A nanobody against the Ribonuclease P protein component of Microbacteriaceae, step by step

The site on this target poses a mixed chemical problem. Its strands offer small or greasy residues (G2, I7) beside Y9, its loops offer P4, P65 and G66, and two charged residues, R62 and E69, sit among them. A binder has to cover the nonpolar parts closely while still giving the charged and polar groups suitable partners. Every structure here is a computed model, and whether a mutation helps, harms or leaves binding unchanged was likewise judged by computation, not by experiment.

The target is the Ribonuclease P protein component, possibly one domain of it: MGTPHSIVYLRARDSGAPTRFGFIVAKTVGNAVTRNLVRRRLRSVGRDVLATHATGVDVVIRALPGSPEVSWATLHEEISAGIDRGVKKQ

The binder is a nanobody, numbered sequentially along the chain shown, and it starts as: QVQLQESGGGLVQAGGSLRLSCAASGTTIRNYVAGWYRQAPGKEREFVATISDGGTTYYADSVKGRFTISRDNAKNTVYLQMNSLKPEDTAVYYCAVHSVIDPNGDYWGQGTQVTVSS

Here is the predicted structure of the unmutated complex.
Amino acid sequence: MGTPHSIVYLRARDSGAPTRFGFIVAKTVGNAVTRNLVRRRLRSVGRDVLATHATGVDVVIRALPGSPEVSWATLHEEISAGIDRGVKKQ
Amino acid sequence: QVQLQESGGGLVQAGGSLRLSCAASGTTIRNYVAGWYRQAPGKEREFVATISDGGTTYYADSVKGRFTISRDNAKNTVYLQMNSLKPEDTAVYYCAVHSVIDPNGDYWGQGTQVTVSS
């Protein structure tokens, strides 16, 4: 599922299997310092989303260029909506 | 085999308008997030605008209210309408598309020059 600053890739897992997150932050996002910042923010968003989706999916979040320029709250909102849309299509 | 071709750049007076187009071939853009980015000489590439595969838009603060990103999936094309142009908008503008299906599906155009004179 695409959002303005990230793409959420979902794959269903067996019921009861723990949800897993992966993150892709390519060089087009920025220099190493910037990419590490984005990775930390995405991990934080993933931990928060786990509270509502603890089992049943594998999630890969790919950061897009521009993601360093938006707030944690914006990323969280976009990623949460992307996961919810993707889960509904499962 | 996927290619993006930007067009519509050029020289324009401050306060003027330009419309950039990004025509895709070798794929349909329906399952892509699309974006415009720009780079002025000696500066880092900067985010300008994005539009998701579902049509959700987001703009950099520096262009908000002046630029409009849109997409036409039937024409396989992404647009950037640029109004009220300023000299600081001078840059090479790049179109990019990012596949929502294939994480390796990331394609960039060669860029088109926009020059805004005072």
């Amino acid at each position: 599922m695409g959002t303005p600053h990230s793409i959420v890739y979902l794959r269903a897992r067996d019921s009861g299997a723990p949800t897993r997150f992966g993150f892709i932050v390519a060089k087009t996002v920025g220099n190493a310092v910037t990419r590490n910042l984005v990775r930390r923010r995405l991990r934080s968003v993933g931990r928060d989303v786990l509270a509502t989706h603890a089992t049943g999916v594998d999630v890969v979040i790919r950061a897009l260029p521009g993601s360093p320029e938006v707030s944690w709250a914006t990323l969280h909102e976009e990623i949460s909506a992307g996961i919810d849309r993707g889960v509904k299509k499962q | 085999q996927v290619q993006l071709q930007e067009s519509g750049g050029g020289l324009v007076q401050a306060g003027g308008s330009l419309r950039l187009s990004c025509a895709a071939s070798g794929t349909t853009i329906r399952n892509y997030v699309a974006g415009w980015y720009r780079q002025a000489p000696g500066k880092e590439r900067e985010f300008v605008a994005t539009i998701s595969d579902g049509g959700t838009t987001y703009y950099a603060d520096s262009v908000k209210g002046r630029f409009t990103i849109s997409r036409d999936n039937a024409k396989n094309t992404v647009y950037l309408q640029m109004n009220s142009l300023k000299p600081e908008d001078t840059a090479v503008y790049y179109c990019a598309v990012h596949s929502v299906i294939d994480p390796n599906g990331d394609y960039w155009g060669q860029g088109t020059q926009v020059t805004v004179s005072s």

In the starting model, the binder's V33 (CDR1) lies against target residues G2, I7 and L64. From CDR2, T50, S52 and Y58 cover the stretch from T3 to H5, with Y58 also reaching V70. From CDR3, H98 meets L64 and P65, V100 meets I7, P103 meets Y9, and D106 forms a salt bridge with R62. The framework residues Y37, R45, F47 and W108 fill in around T28, P65, G66 and E69. Each step below changes the running best, which at first is this starting design.

1. Step 1 makes the double mutation P103R/D106F in CDR3. It ranks far worse than the running best and is not kept. In the running best, P103 touches the target's Y9 and its backbone hydrogen-bonds to R62, while D106 pairs its negative charge with R62's positive one. The mutant has no reliable modelled placement, so its new contacts cannot be read. A likely problem is that the pair adds a positive charge and removes a negative one near the target's arginine, though the two changes are not separated.

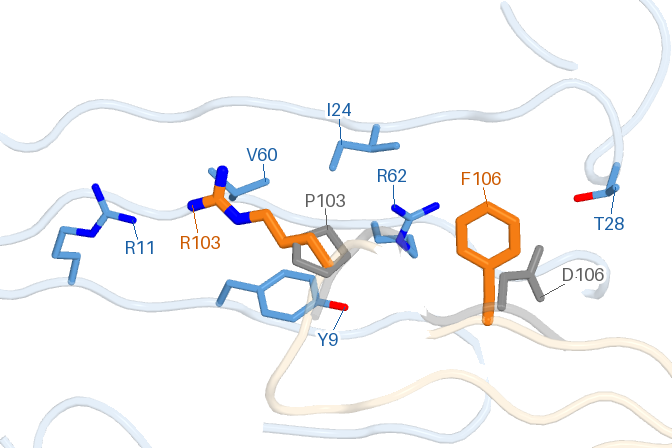
Close-up of P103R/D106F with target residues Y9, R11, I24, T28, V60 and R62; the old side chains are gray, the new ones orange and the target blue. The close-ups each come from a single predicted structure, whose polar contacts are dashed; only those that persist from model to model count as bonds in the text.

2. Step 2 tries the mutation S99T, also in CDR3. Predicted binding is far weaker, and S99 stays. The backbone of S99 hydrogen-bonds to the target's Y9, while its side chain has no listed contact. Threonine is only slightly larger and just as polar, yet the model loses any dependable pose. The contacts do not explain so large a drop.

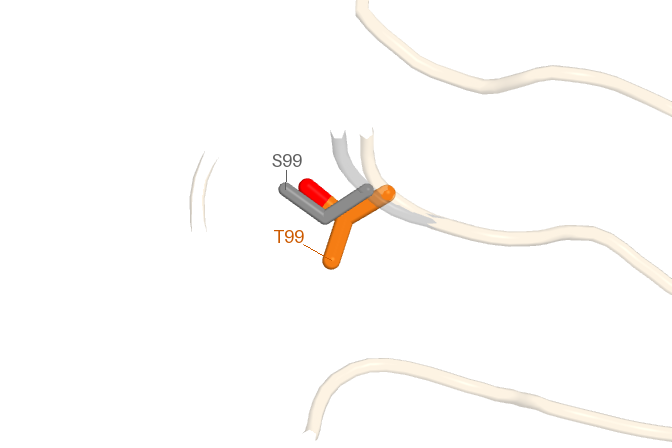
Close-up of S99T, with no target residue close enough to be drawn.

3. Step 3 makes the mutation Y58F in CDR2. It ranks about level with the running best, so Y58 is retained. Y58 lies over the target's P4, H5 and V70; phenylalanine keeps all three and also meets T74. The aromatic ring probably does most of the work here, with the hydroxyl adding little.

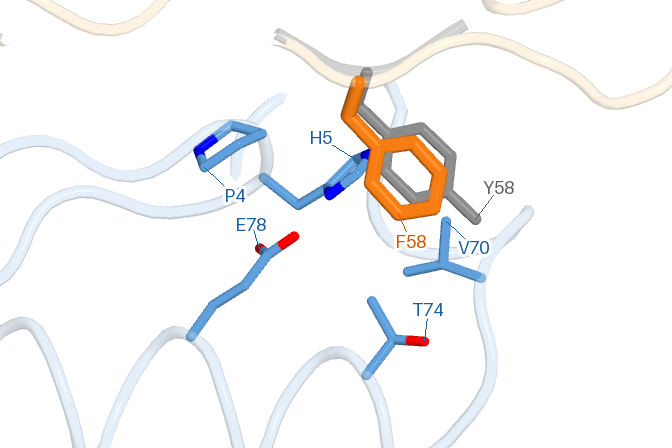
Close-up of Y58F with target residues P4, H5, V70, T74 and E78.

4. Step 4 introduces the mutation D53Y in CDR2. The variant ranks far worse and is dropped. D53 sits at the margin, only just within reach of the target's G2, so little direct contact is at stake. With tyrosine, the complex can no longer be placed with confidence. One plausible reason is size: a bulky ring replaces a small side chain at a close edge.

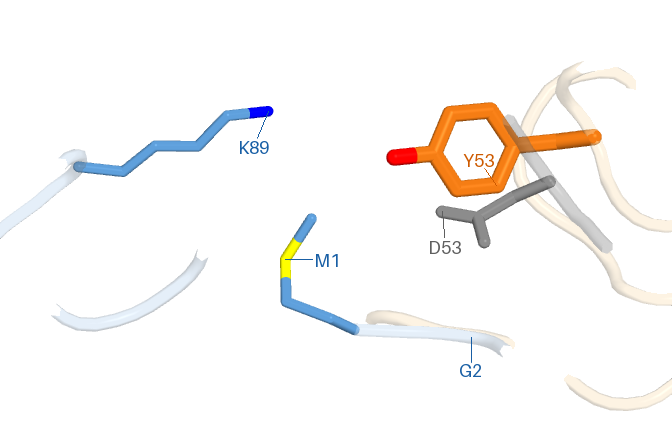
Close-up of D53Y with target residues M1, G2 and K89.

5. Step 5 combines S52T in CDR2 with G105A in CDR3. This pair is predicted to boost binding by a large margin, and both mutations are carried forward. S52 touches only the target's T3, whereas T52 touches G2, T3 and P4. G105 is at the fringe near R62, and A105 stays there. Threonine's extra methyl group may account for the wider contact at position 52, but no step tests the two mutations apart, so the credit remains shared.

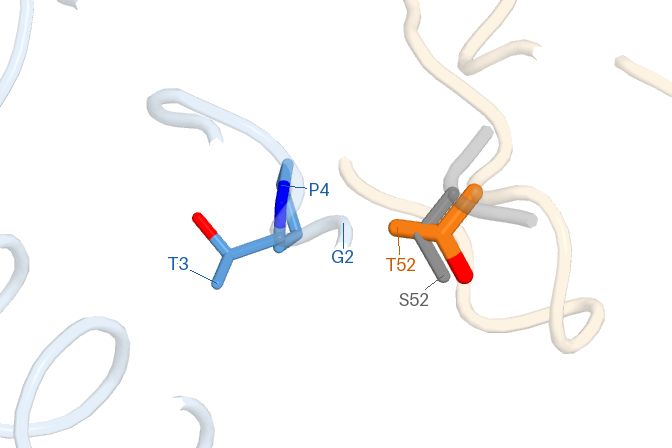
Close-up of S52T with target residues G2, T3 and P4.

6. Step 6 returns to position 99 with the mutation S99R. It is predicted to diminish binding, and the running best keeps its serine. The backbone hydrogen bond to the target's Y9 survives, so the loss must come from something else. Arginine brings a positive charge into the neighborhood of the target's R62, and that repulsion may be the cost.

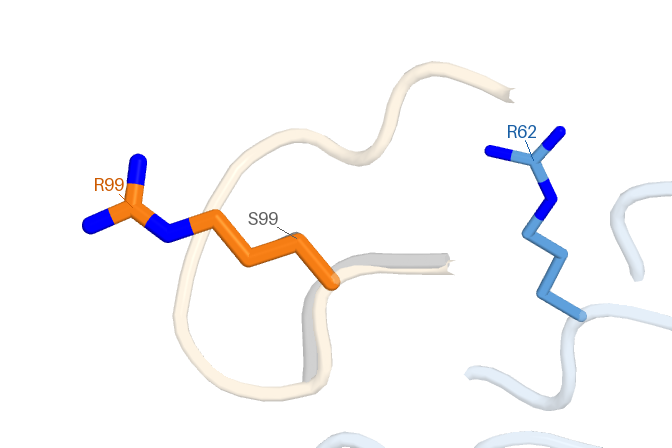
Close-up of S99R with target residue R62.

7. Step 7 puts asparagine at the same place, S99N. Predicted binding is essentially unchanged, and S99 remains. Again the backbone bond to the target's Y9 is intact. Asparagine is polar but uncharged, which fits the idea that charge hurts arginine here; it does not explain why threonine fares so badly.

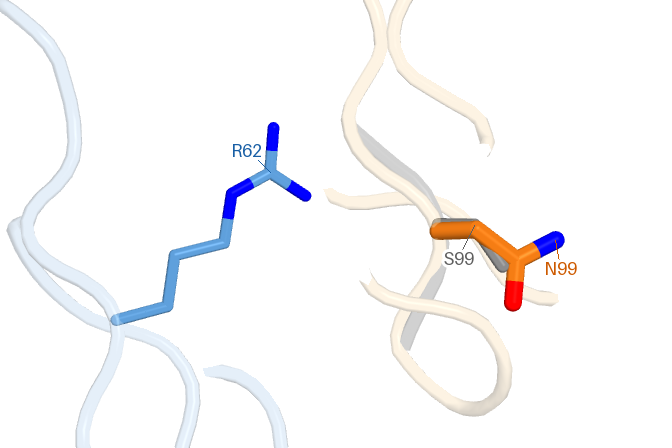
Close-up of S99N with target residue R62.

8. Step 8 makes the double mutation I101M/P103M in CDR3. It ranks worse, and neither change is kept. Position 101 stays peripheral, close to the target's Y9. M103 holds on to Y9 and the backbone bond to R62, and it adds greasy contact with I24 and V60. Yet the salt bridge between the binder's D106 and the target's R62 disappears. Losing that polar partner may outweigh the added contact, although the pair was not tested as single mutations.

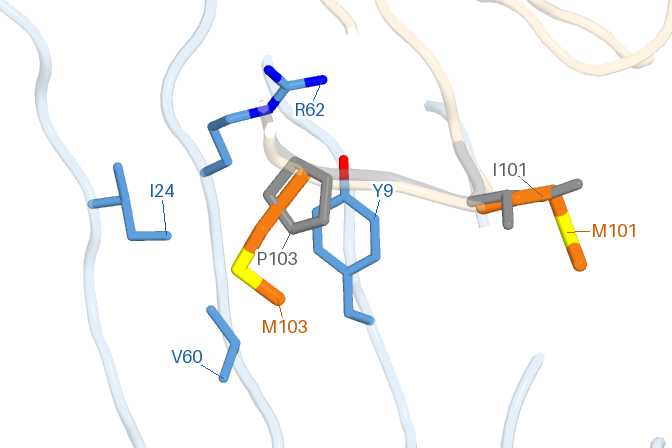
Close-up of I101M/P103M with target residues Y9, I24, V60 and R62.

9. Step 9 makes the mutation H98L in CDR3. Predicted binding falls sharply, and H98 stays. This histidine rests against the target's L64 and P65. Leucine is greasy enough for such neighbors, but the model finds no trustworthy pose with it. Nonpolar character alone therefore seems insufficient, and histidine's ring or its polarity may matter.

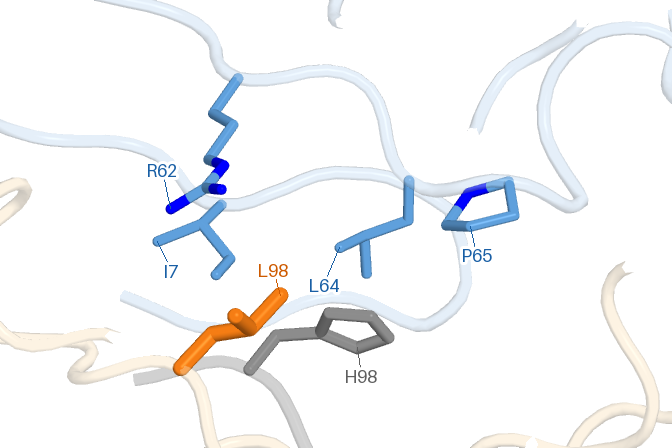
Close-up of H98L with target residues I7, R62, L64 and P65.

10. Step 10 repeats the mutation D53Y, now alongside T52 and A105. It again ranks far worse and is rejected. D53 still lies at the margin beside the target's G2, and tyrosine once more leaves the complex without a dependable placement. The changed surroundings do not rescue it, which is consistent with a large ring being too bulky here.

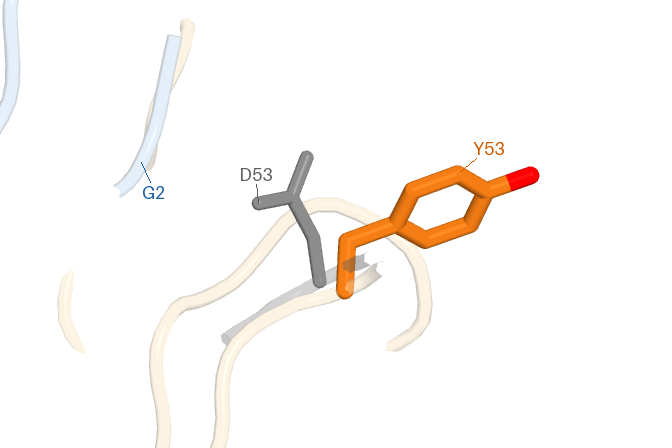
Close-up of D53Y, as tried in step 10, with target residue G2.

11. Step 11 makes the mutation T50P in CDR2. The variant ranks better and becomes the running best. T50 touches the target's P4 and its side chain hydrogen-bonds to P4's backbone. P50 gives up that bond but keeps the contact. Meanwhile the binder's F47 gains contact with E69 and V70. A nonpolar side chain suits a proline neighbor, and the gains around F47 may also contribute.

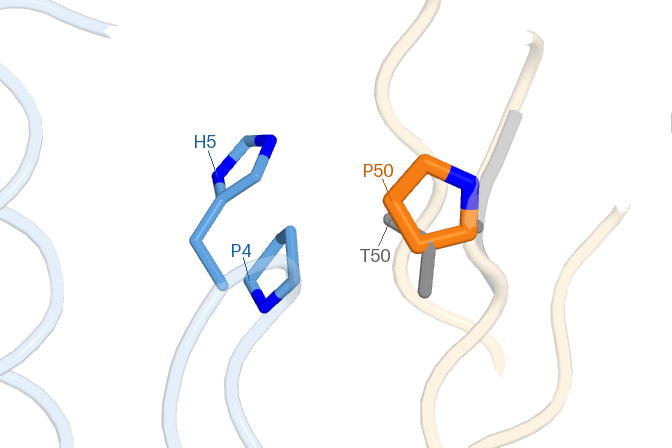
Close-up of T50P with target residues P4 and H5.

12. Step 12 trims CDR1 with the mutation V33A. Predicted binding is far weaker, and the valine is kept. V33 fills the space against the target's G2, I7 and L64; A33 keeps only a marginal touch on L64. Alanine is probably too small to cover this greasy patch.

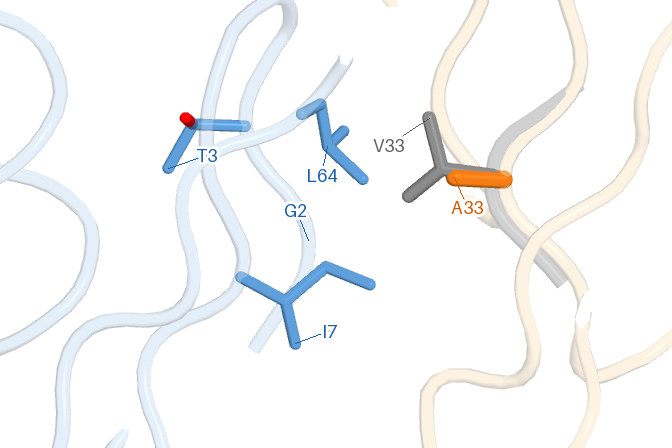
Close-up of V33A with target residues G2, T3, I7 and L64.

13. Step 13 makes the mutation I101R in CDR3. It ranks on a par with the running best, so I101 is left in place. Both side chains sit at the fringe near the target's Y9. Swapping a greasy residue for a charged one changes little, presumably because the position carries little of the interface.

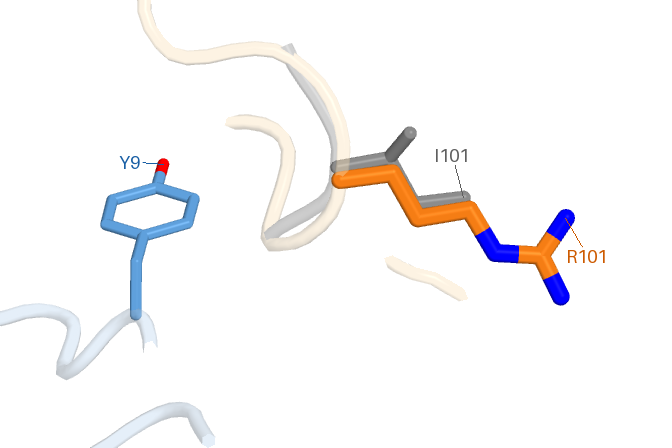
Close-up of I101R with target residue Y9.

14. Step 14 makes the mutation Y58W in CDR2. It ranks far worse, and Y58 stays. In the running best, Y58 covers the target's P4, H5, V70 and T74. Tryptophan is aromatic too, but it yields no reliable pose. Since phenylalanine was tolerated here, the larger size of tryptophan is the likelier fault.

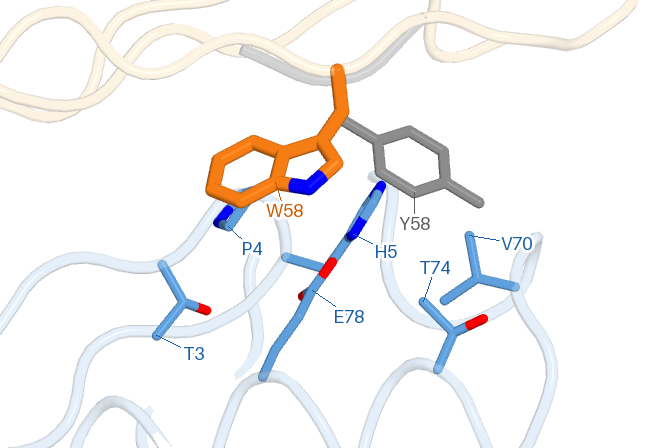
Close-up of Y58W, laid onto the earlier design's pose, with target residues T3, P4, H5, V70, T74 and E78.

15. Step 15 makes the mutation A105L in CDR3. Predicted binding holds steady, and A105 is retained. Both residues only graze the target's R62. The larger greasy side chain finds no further contact, which fits the flat result.

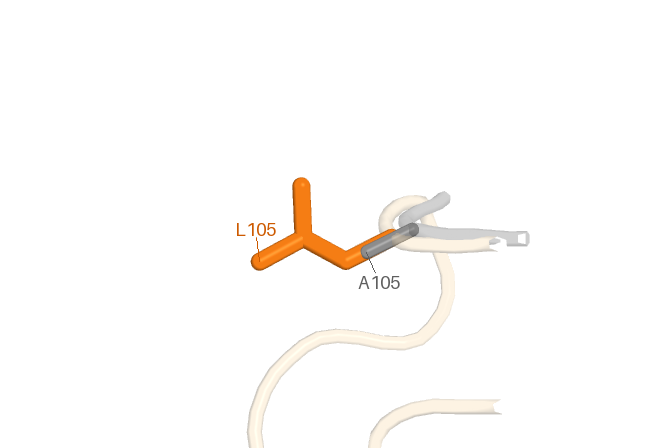
Close-up of A105L, with no target residue close enough to be drawn.

16. Step 16 makes the mutation D106S in CDR3. It is predicted to strengthen binding, and S106 is carried forward. The salt bridge to the target's R62 gives way to a hydrogen bond with the same residue, and the backbone of A105 gains its own hydrogen bond to R62. A small polar side chain appears to be enough here, perhaps helped by that additional bond.

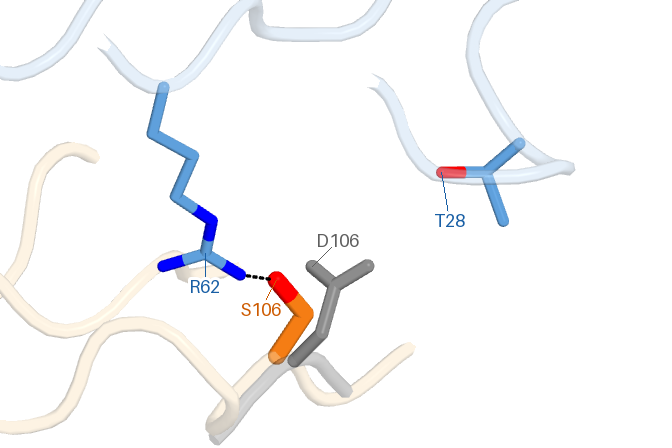
Close-up of D106S with target residues T28 and R62.

17. Step 17 makes the double mutation V33L/S99L, spanning CDR1 and CDR3. It ranks far worse, and both original residues stay. V33 covers the target's G2, I7 and L64, and the backbone of S99 now bonds to both Y9 and R62. With two leucines, no pose can be trusted. Extra bulk at both positions may be the trouble, but the pair does not show which change does the harm.

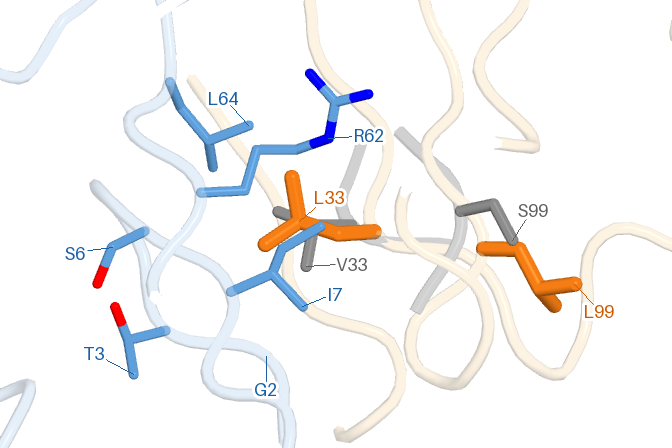
Close-up of V33L/S99L with target residues G2, T3, S6, I7, R62 and L64.

The overall best is therefore the design from step 16, which carries T50P, S52T, G105A and D106S and ranks far better than the start: QVQLQESGGGLVQAGGSLRLSCAASGTTIRNYVAGWYRQAPGKEREFVAPITDGGTTYYADSVKGRFTISRDNAKNTVYLQMNSLKPEDTAVYYCAVHSVIDPNASYWGQGTQVTVSS

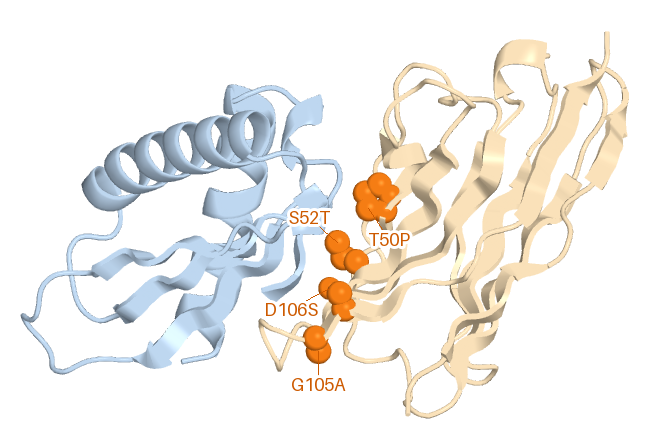
The whole final complex, with the target pale blue, the binder pale orange and the side chains that differ from the start shown as orange spheres.

What does this target want from a binder? The predictions favor a snug, mostly nonpolar fit with a few well-placed polar contacts. At position 33, valine suits the target's G2, I7 and L64: alanine is too small, and leucine failed, though only alongside S99L. At 58, a single aromatic ring of tyrosine or phenylalanine size is favored over P4, H5, V70 and T74, and tryptophan should be avoided. Proline at 50 suits P4, and threonine at 52 looks favorable beside G2, T3 and P4, although its benefit was never separated from that of G105A.

In CDR3, histidine at 98 is favored over leucine against L64 and P65. Position 99 bonds through its backbone and is best left as serine or asparagine; arginine and threonine both fared worse, the latter for reasons that remain unclear. Proline at 103 is the safer choice, since both replacements failed, but each came with a second mutation. The target's R62 wants a polar partner, and serine at 106 is predicted to serve better than aspartate.

Positions 101 and 105 tolerate change because they lie at the edge. Being at the edge is no guarantee, however: at 53, tyrosine failed twice. One possible weakness remains in the final model, where the binder's E46 sits near the target's E69, and like charges repel.